The target was the DNA-binding transcriptional regulator YhcF, of the GntR family, from Sporosarcina.

Target sequence, possibly a single domain: MLEMDGEKPIYVQIAEWLEREIIDETLKTDAKVYSQYQLAELFNINPATAGKGLTILLDAELIYKKRGLGTFVSADARKKLLAKRKDRTLRRLVHELLDEAKLLGIEEEQLFQLIRAERKERL

Starting nanobody, numbered sequentially along the chain: QVQLQESGGGLVQAGGSLRLSCAASGNTDDILIMGWYRQAPGKEREFVAAIAKNGLTRYADSVKGRFTISRDNAKNTVYLQMNSLKPEDTAVYYCASDSREYWGQGTQVTVSS

Here is the predicted structure of the unmutated complex.
Amino acid sequence: MLEMDGEKPIYVQIAEWLEREIIDETLKTDAKVYSQYQLAELFNINPATAGKGLTILLDAELIYKKRGLGTFVSADARKKLLAKRKDRTLRRLVHELLDEAKLLGIEEEQLFQLIRAERKERL
Amino acid sequence: QVQLQESGGGLVQAGGSLRLSCAASGNTDDILIMGWYRQAPGKEREFVAAIAKNGLTRYADSVKGRFTISRDNAKNTVYLQMNSLKPEDTAVYYCASDSREYWGQGTQVTVSS
């Protein structure tokens, strides 16, 4: 469901919705993707706005065009999206960890030792 | 090429219910959106409801809360459960796929007072 008065632009929300469809494999490799007009009808939005969302995925090579046939899911799309999610989430958590460590006065070497200790306990 | 066949129309008294079905056949793997439209005599065909492959739905304001669209992807079939029917719902109901690219022949729904 789109958030019409949310903080994210509608076209970003469209792009994220499509990415989730690829991640959860509702749209598999080489599957046909919604056109801007299909998205506009489904979400009751301007086709140009839906088109901006599709362009995000096209520019990231998550989807590709076949002339006269439409737009389709790229072979590596899901792999790229999963890798991007892992990287973004891990980087955010590390950033939060470093902020807390700075607040507590924990030096970098102390932080590395803590990570190693926690890793060993989780085996 | 996709072929759509509606069924389930008929005559019903106001306040009653009907369930429409639309079976899709042919090259159905690429069907992303299925929906229902209706056309009353002398009026333009109007949107009723749509459902995406992942189950996301949209309804016209005039039918919200009374109609429910659902989809069985394994059978390539979409359903429209129409409850609390009104005389104003009288129309020929058309199944459509992929934002009006393919259409069925229509099924008559008549709601008597």

All structures and binding effects described here were computed, not measured.

The first variant, Ser99Arg in the nanobody's CDR3, ranked lower than the starting design. The serine had rested against the target's Gln38 and hydrogen-bonded to its Glu41. Arginine might seem a natural partner for glutamate, but this complex could not be modelled reliably, leaving the reason uncertain.

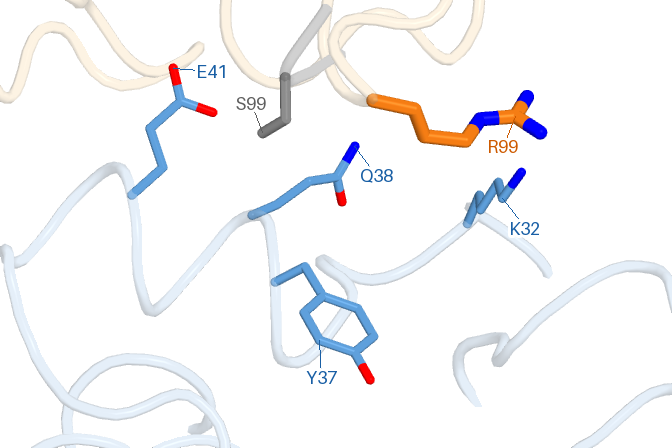
Ser99Arg beside target Tyr37, Gln38 and Glu41, with the old side chain gray, the new one orange and target residues blue. These views use one predicted model apiece and draw its polar contacts as dashes; the text goes by what most predictions agree on, which may be fewer bonds.

Next door, Asp98Ile ranked far lower. The aspartate had made a hydrogen bond to target Gln38, which a hydrocarbon side chain cannot supply. That loss may have mattered in this parent, although no dependable binding mode emerged to confirm it.

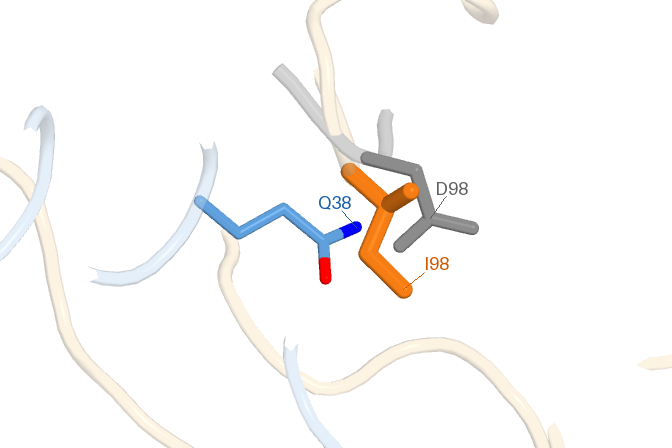
Asp98Ile near target Gln38.

Asp98Glu also ranked far below the parent. It preserved the charge while adding one methylene, yet its placement on the target was again uncertain. Negative charge alone was apparently no substitute for aspartate's geometry at Gln38.

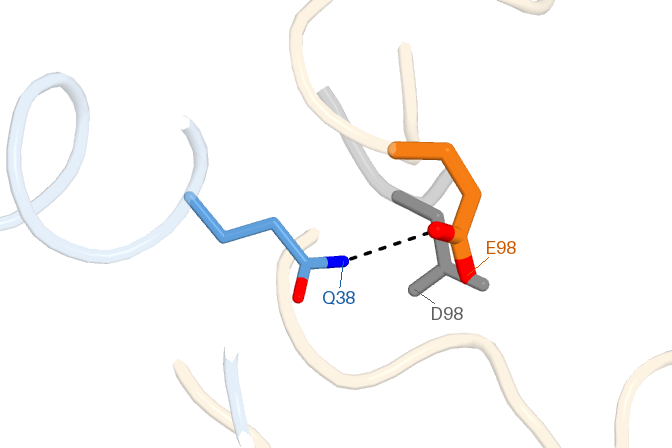
Asp98Glu near target Gln38.

Ile31Leu in CDR1, together with Asn54Gly in CDR2, ranked far higher and became the parent. Neither residue at position 31 touched the target consistently. Asn54 had hydrogen-bonded to target Glu21, whereas glycine only grazed Glu21, Thr26 and Tyr34, and the binder's Ala52 now reached target Trp17. Glycine may have let CDR2 settle more snugly, but the two mutations were not tested separately.

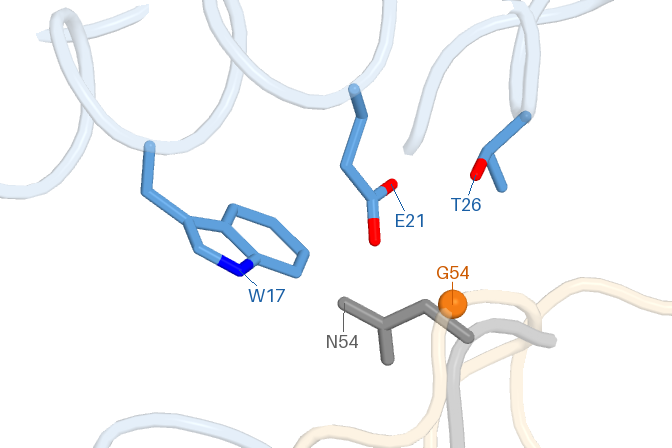
Asn54Gly near target Trp17, Glu21 and Thr26.

Combining Ile33Glu, Ala52Leu and Gly54Asn gave a variant that ranked far lower. In the parent, Ile33 lay against target Tyr34 and Gln38, and Ala52 against Trp17, Tyr34 and Leu42. A charge at the first site or extra bulk at the second could have disrupted this largely hydrophobic patch, but without a trustworthy model no single mutation could be blamed.

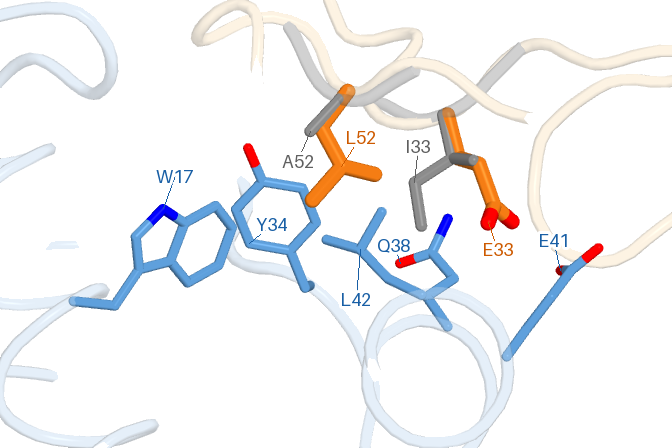
Ala52Leu and Ile33Glu, laid onto the parent's pose, near target Trp17, Tyr34, Gln38, Glu41 and Leu42.

Gly54Asn paired with Asp98Asn ranked lower. Asn54 recovered its hydrogen bond to target Glu21 and the binder's Ser99 gained contact with Gln38, but Ala52 lost Trp17. Position 98 only brushed Gln38 before and after. This fitted the idea that glycine helped CDR2 approach the tryptophan, though the lost charge at 98 could also have contributed.

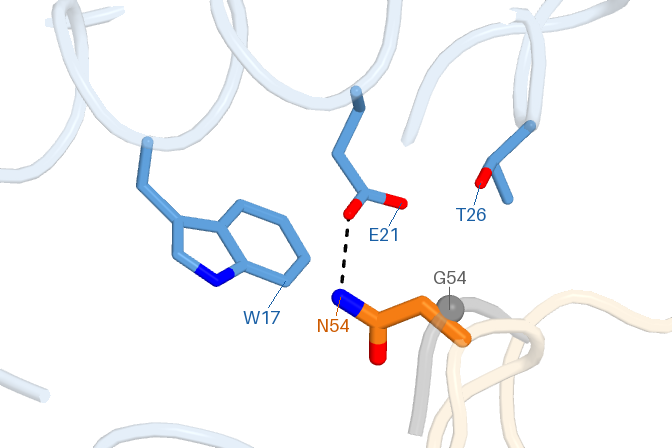
Gly54Asn near target Trp17, Glu21 and Thr26.

A variant carrying Ala52Leu, Ser99Gly and Glu101Asp ranked far lower, and its docking was unresolved. Glycine removed the hydroxyl with which Ser99 could bond to target Glu41, while Glu101 had made no lasting target contact. Leucine may again have crowded the space beside target Trp17 and Tyr34, but its effect was not isolated.

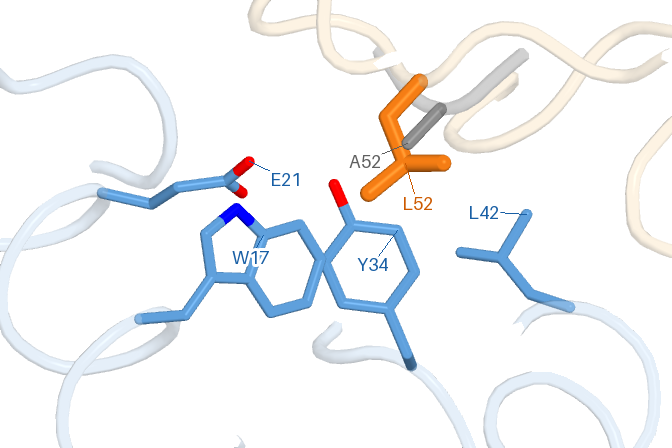
Ala52Leu near target Trp17, Glu21, Tyr34 and Leu42.

With Ile33Tyr and Gly54Lys, the design ranked far below its parent. Tyr33 kept target Gln38 and hydrogen-bonded to Glu41 but gave up Tyr34. Lys54 formed a salt bridge with target Asp24 and leaned on Thr26, while the binder's Tyr37 and Phe47 gained packing against Glu41, and its Arg58 against Leu42. These gains did not explain the outcome; perhaps the larger side chains compromised the overall fit.

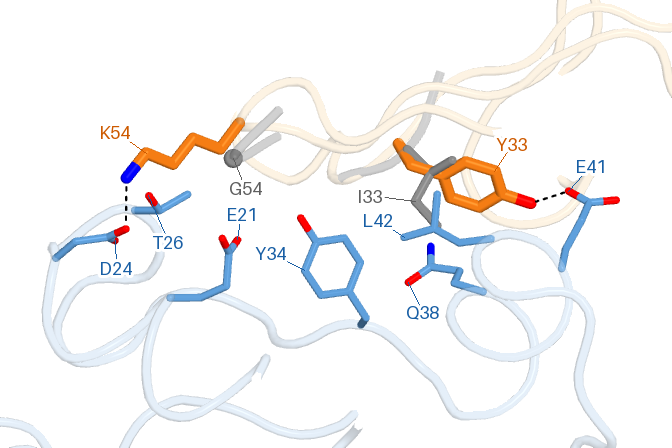
Ile33Tyr and Gly54Lys among target Glu21, Asp24, Thr26, Tyr34, Gln38, Glu41 and Leu42.

Arg58Thr with Ser99Tyr ranked far lower. Arg58, in CDR2, had hydrogen-bonded to the backbone of target Glu41 and touched Asn44; the shorter threonine met only Leu42. Tyr99 lay against target Tyr37 and Glu41 without the serine's hydrogen bond. Both mutations thus traded polar bonds at Glu41 for packing, probably a poor exchange around an acidic residue.

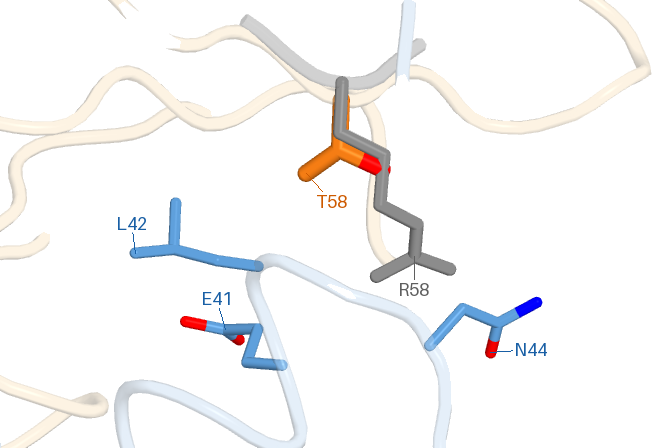
Arg58Thr near target Glu41, Leu42 and Asn44.

Ile33Leu alone ranked higher and was carried forward. Leucine kept target Gln38, released Tyr34 and reached Glu41 and Leu42, while the backbone of the binder's Lys53 gained a hydrogen bond to Tyr34. Moving the branch one carbon outward plausibly improved the fit and let CDR2 engage the tyrosine.

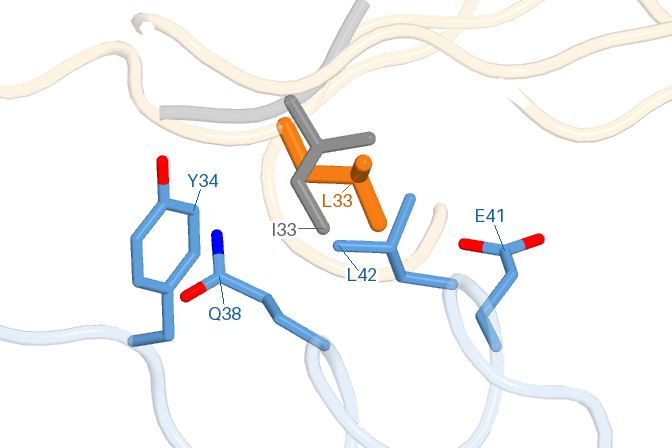
Ile33Leu among target Tyr34, Gln38, Glu41 and Leu42.

Ala52Val ranked far lower than this new parent. Alanine had touched target Trp17 and Tyr34; valine touched Tyr34 and Leu42 instead, and the bond from the binder's Lys53 to Tyr34 disappeared. Even two extra methyl groups seemed too much here, consistent with both variants containing Leu52.

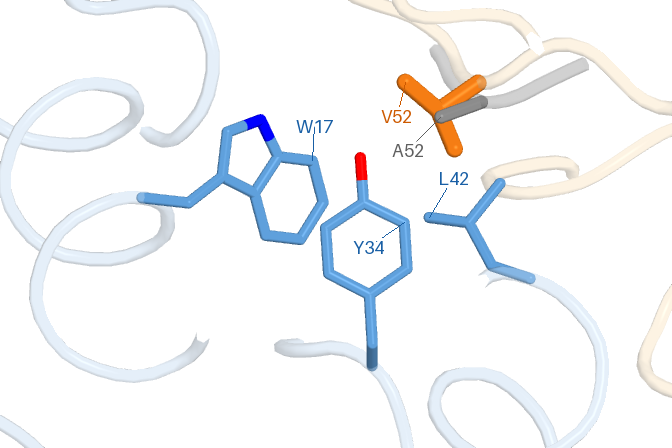
Ala52Val near target Trp17, Tyr34 and Leu42.

Leu32Ile, in CDR1, likewise ranked far lower. Both isomers sat against target Val33 and Tyr34, but the binder's Lys53 again lost its backbone bond to Tyr34. Branching close to the main chain may have nudged the tyrosine or the neighbouring loop out of alignment.

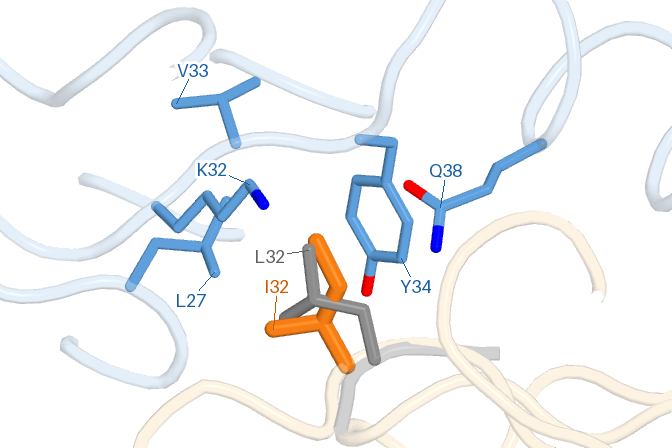
Leu32Ile near target Lys32, Val33, Tyr34 and Gln38.

Asp98Ile, Ser99Arg and Arg100Asn together ranked higher and gave the next parent. Ile98 bonded to target Gln38 through its backbone and packed against Glu41. Arg99 replaced serine's bond to the Gln38 backbone with packing along target Tyr37 and Gln38, and took over the Glu41 salt bridge from position 100, where asparagine only skimmed Gln38.

Elsewhere, the binder's Arg58 gained a salt bridge to Glu41, its Gly54 a backbone bond to Glu21, and its Leu32 contact with Lys32, while its Leu33 and Tyr37 lost their interactions with Glu41. Asp98Ile and Ser99Arg had each ranked lower alone in the starting design. Removing Arg100 may have made room for Arg99, although the intervening CDR1 and CDR2 mutations could also have mattered.

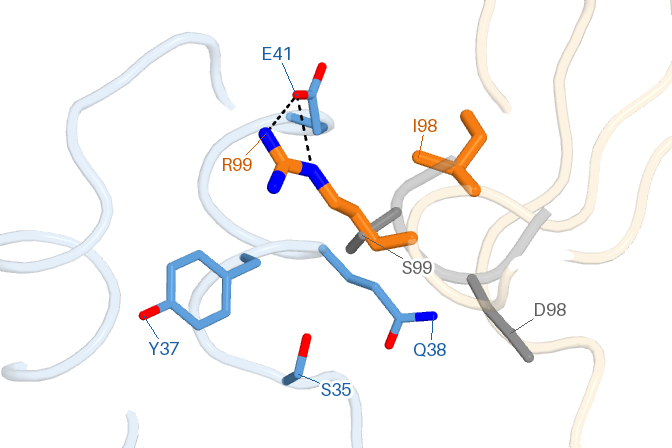
Ser99Arg and Asp98Ile near target Ser35, Tyr37, Gln38 and Glu41.

Thr57Met in CDR2 ranked far lower and yielded no convincing arrangement of the complex. Threonine had only fleetingly met target Met1 and Leu42, so the contacts offered little explanation. It may have been supporting the shape of CDR2 between Leu56 and Arg58.

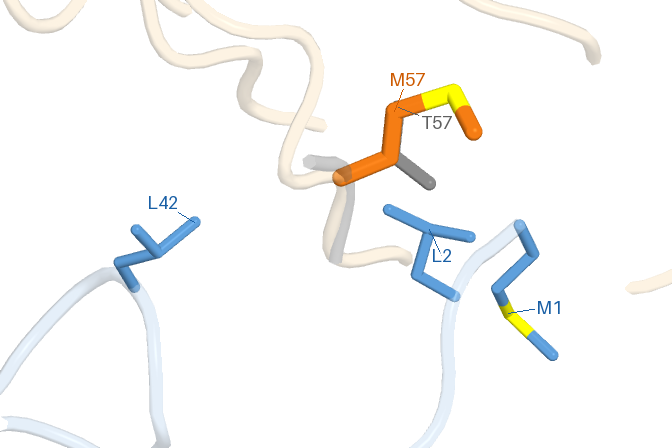
Thr57Met, laid onto the parent's pose, near target Met1, Leu2 and Leu42.

Ile98Leu ranked far beneath the parent. Leucine touched target Glu41 and Leu42 but lacked the backbone bond to Gln38. The binder's Arg99 also lost its salt bridge to Glu41, and its Leu32 lost Lys32. In this version of CDR3, isoleucine's shape probably helped position the main chain and the adjacent arginine.

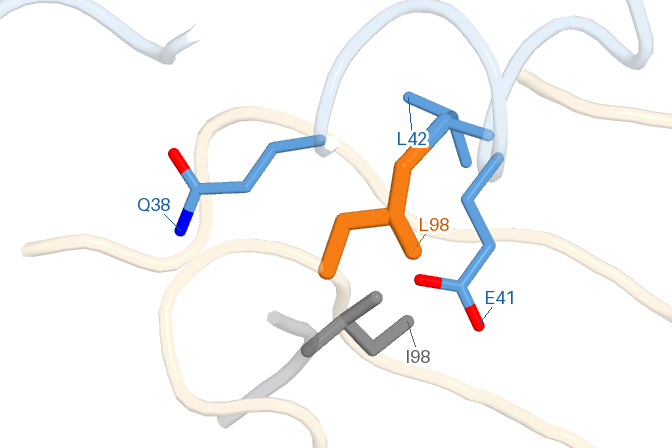
Ile98Leu near target Gln38, Glu41 and Leu42.

Tyr59Val ranked about level with the parent and was not retained. Neither side chain at this CDR2 position engaged the target steadily, which would account for the tolerance.

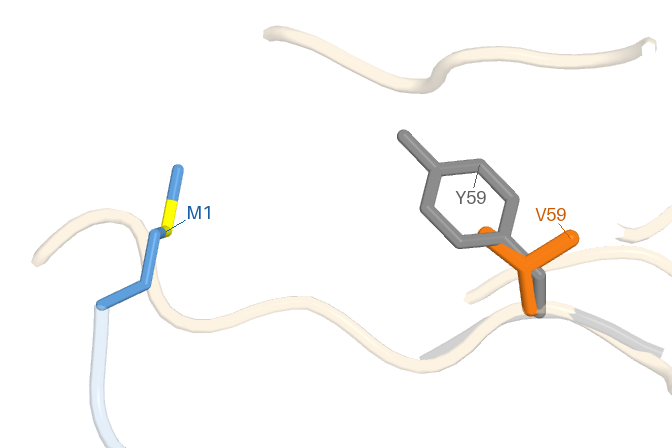
Tyr59Val with target Met1.

The best design therefore carried Ile31Leu, Ile33Leu, Asn54Gly, Asp98Ile, Ser99Arg and Arg100Asn. It ranked far higher than the start, and its interface was predicted with confidence.

Final sequence: QVQLQESGGGLVQAGGSLRLSCAASGNTDDLLLMGWYRQAPGKEREFVAAIAKGGLTRYADSVKGRFTISRDNAKNTVYLQMNSLKPEDTAVYYCASIRNEYWGQGTQVTVSS

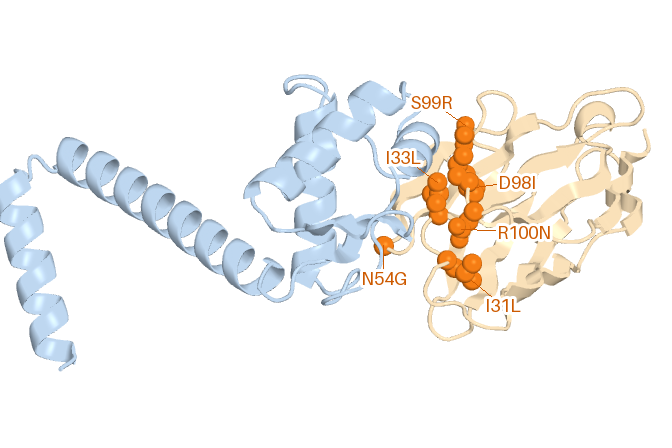
The final complex, with the target pale blue, the binder pale orange and side chains that differ from the start as orange spheres.

For this target, the predictions favored closely fitted hydrophobic side chains: binder Leu32 against target Lys32, Val33 and Tyr34, and Leu33 against Gln38 and Leu42. Leu56, never varied, covered target Leu2, Trp17, Leu42 and Phe43. In CDR2 they favored a small Ala52 beside Trp17 and Tyr34 and, less certainly, Gly54, with the backbones of binder residues 53 and 54 bonding to Tyr34 and Glu21. Around target Glu41, they favored long, basic side chains at 58 and 99, with Ile98 and Asn100 accompanying Arg99 as a set.

The predictions argued against enlarging position 52, putting methionine at 57, or exchanging Leu32 or Ile98 for its isomer. Variants with charged or aromatic residues at 33, larger ones at 54 or a shorter one at 58 also ranked lower, though always alongside other mutations. Overall, the models favored preserving the backbone bonds to target Tyr34 and Gln38 and the charge pairing at Glu41 over simply adding contacts.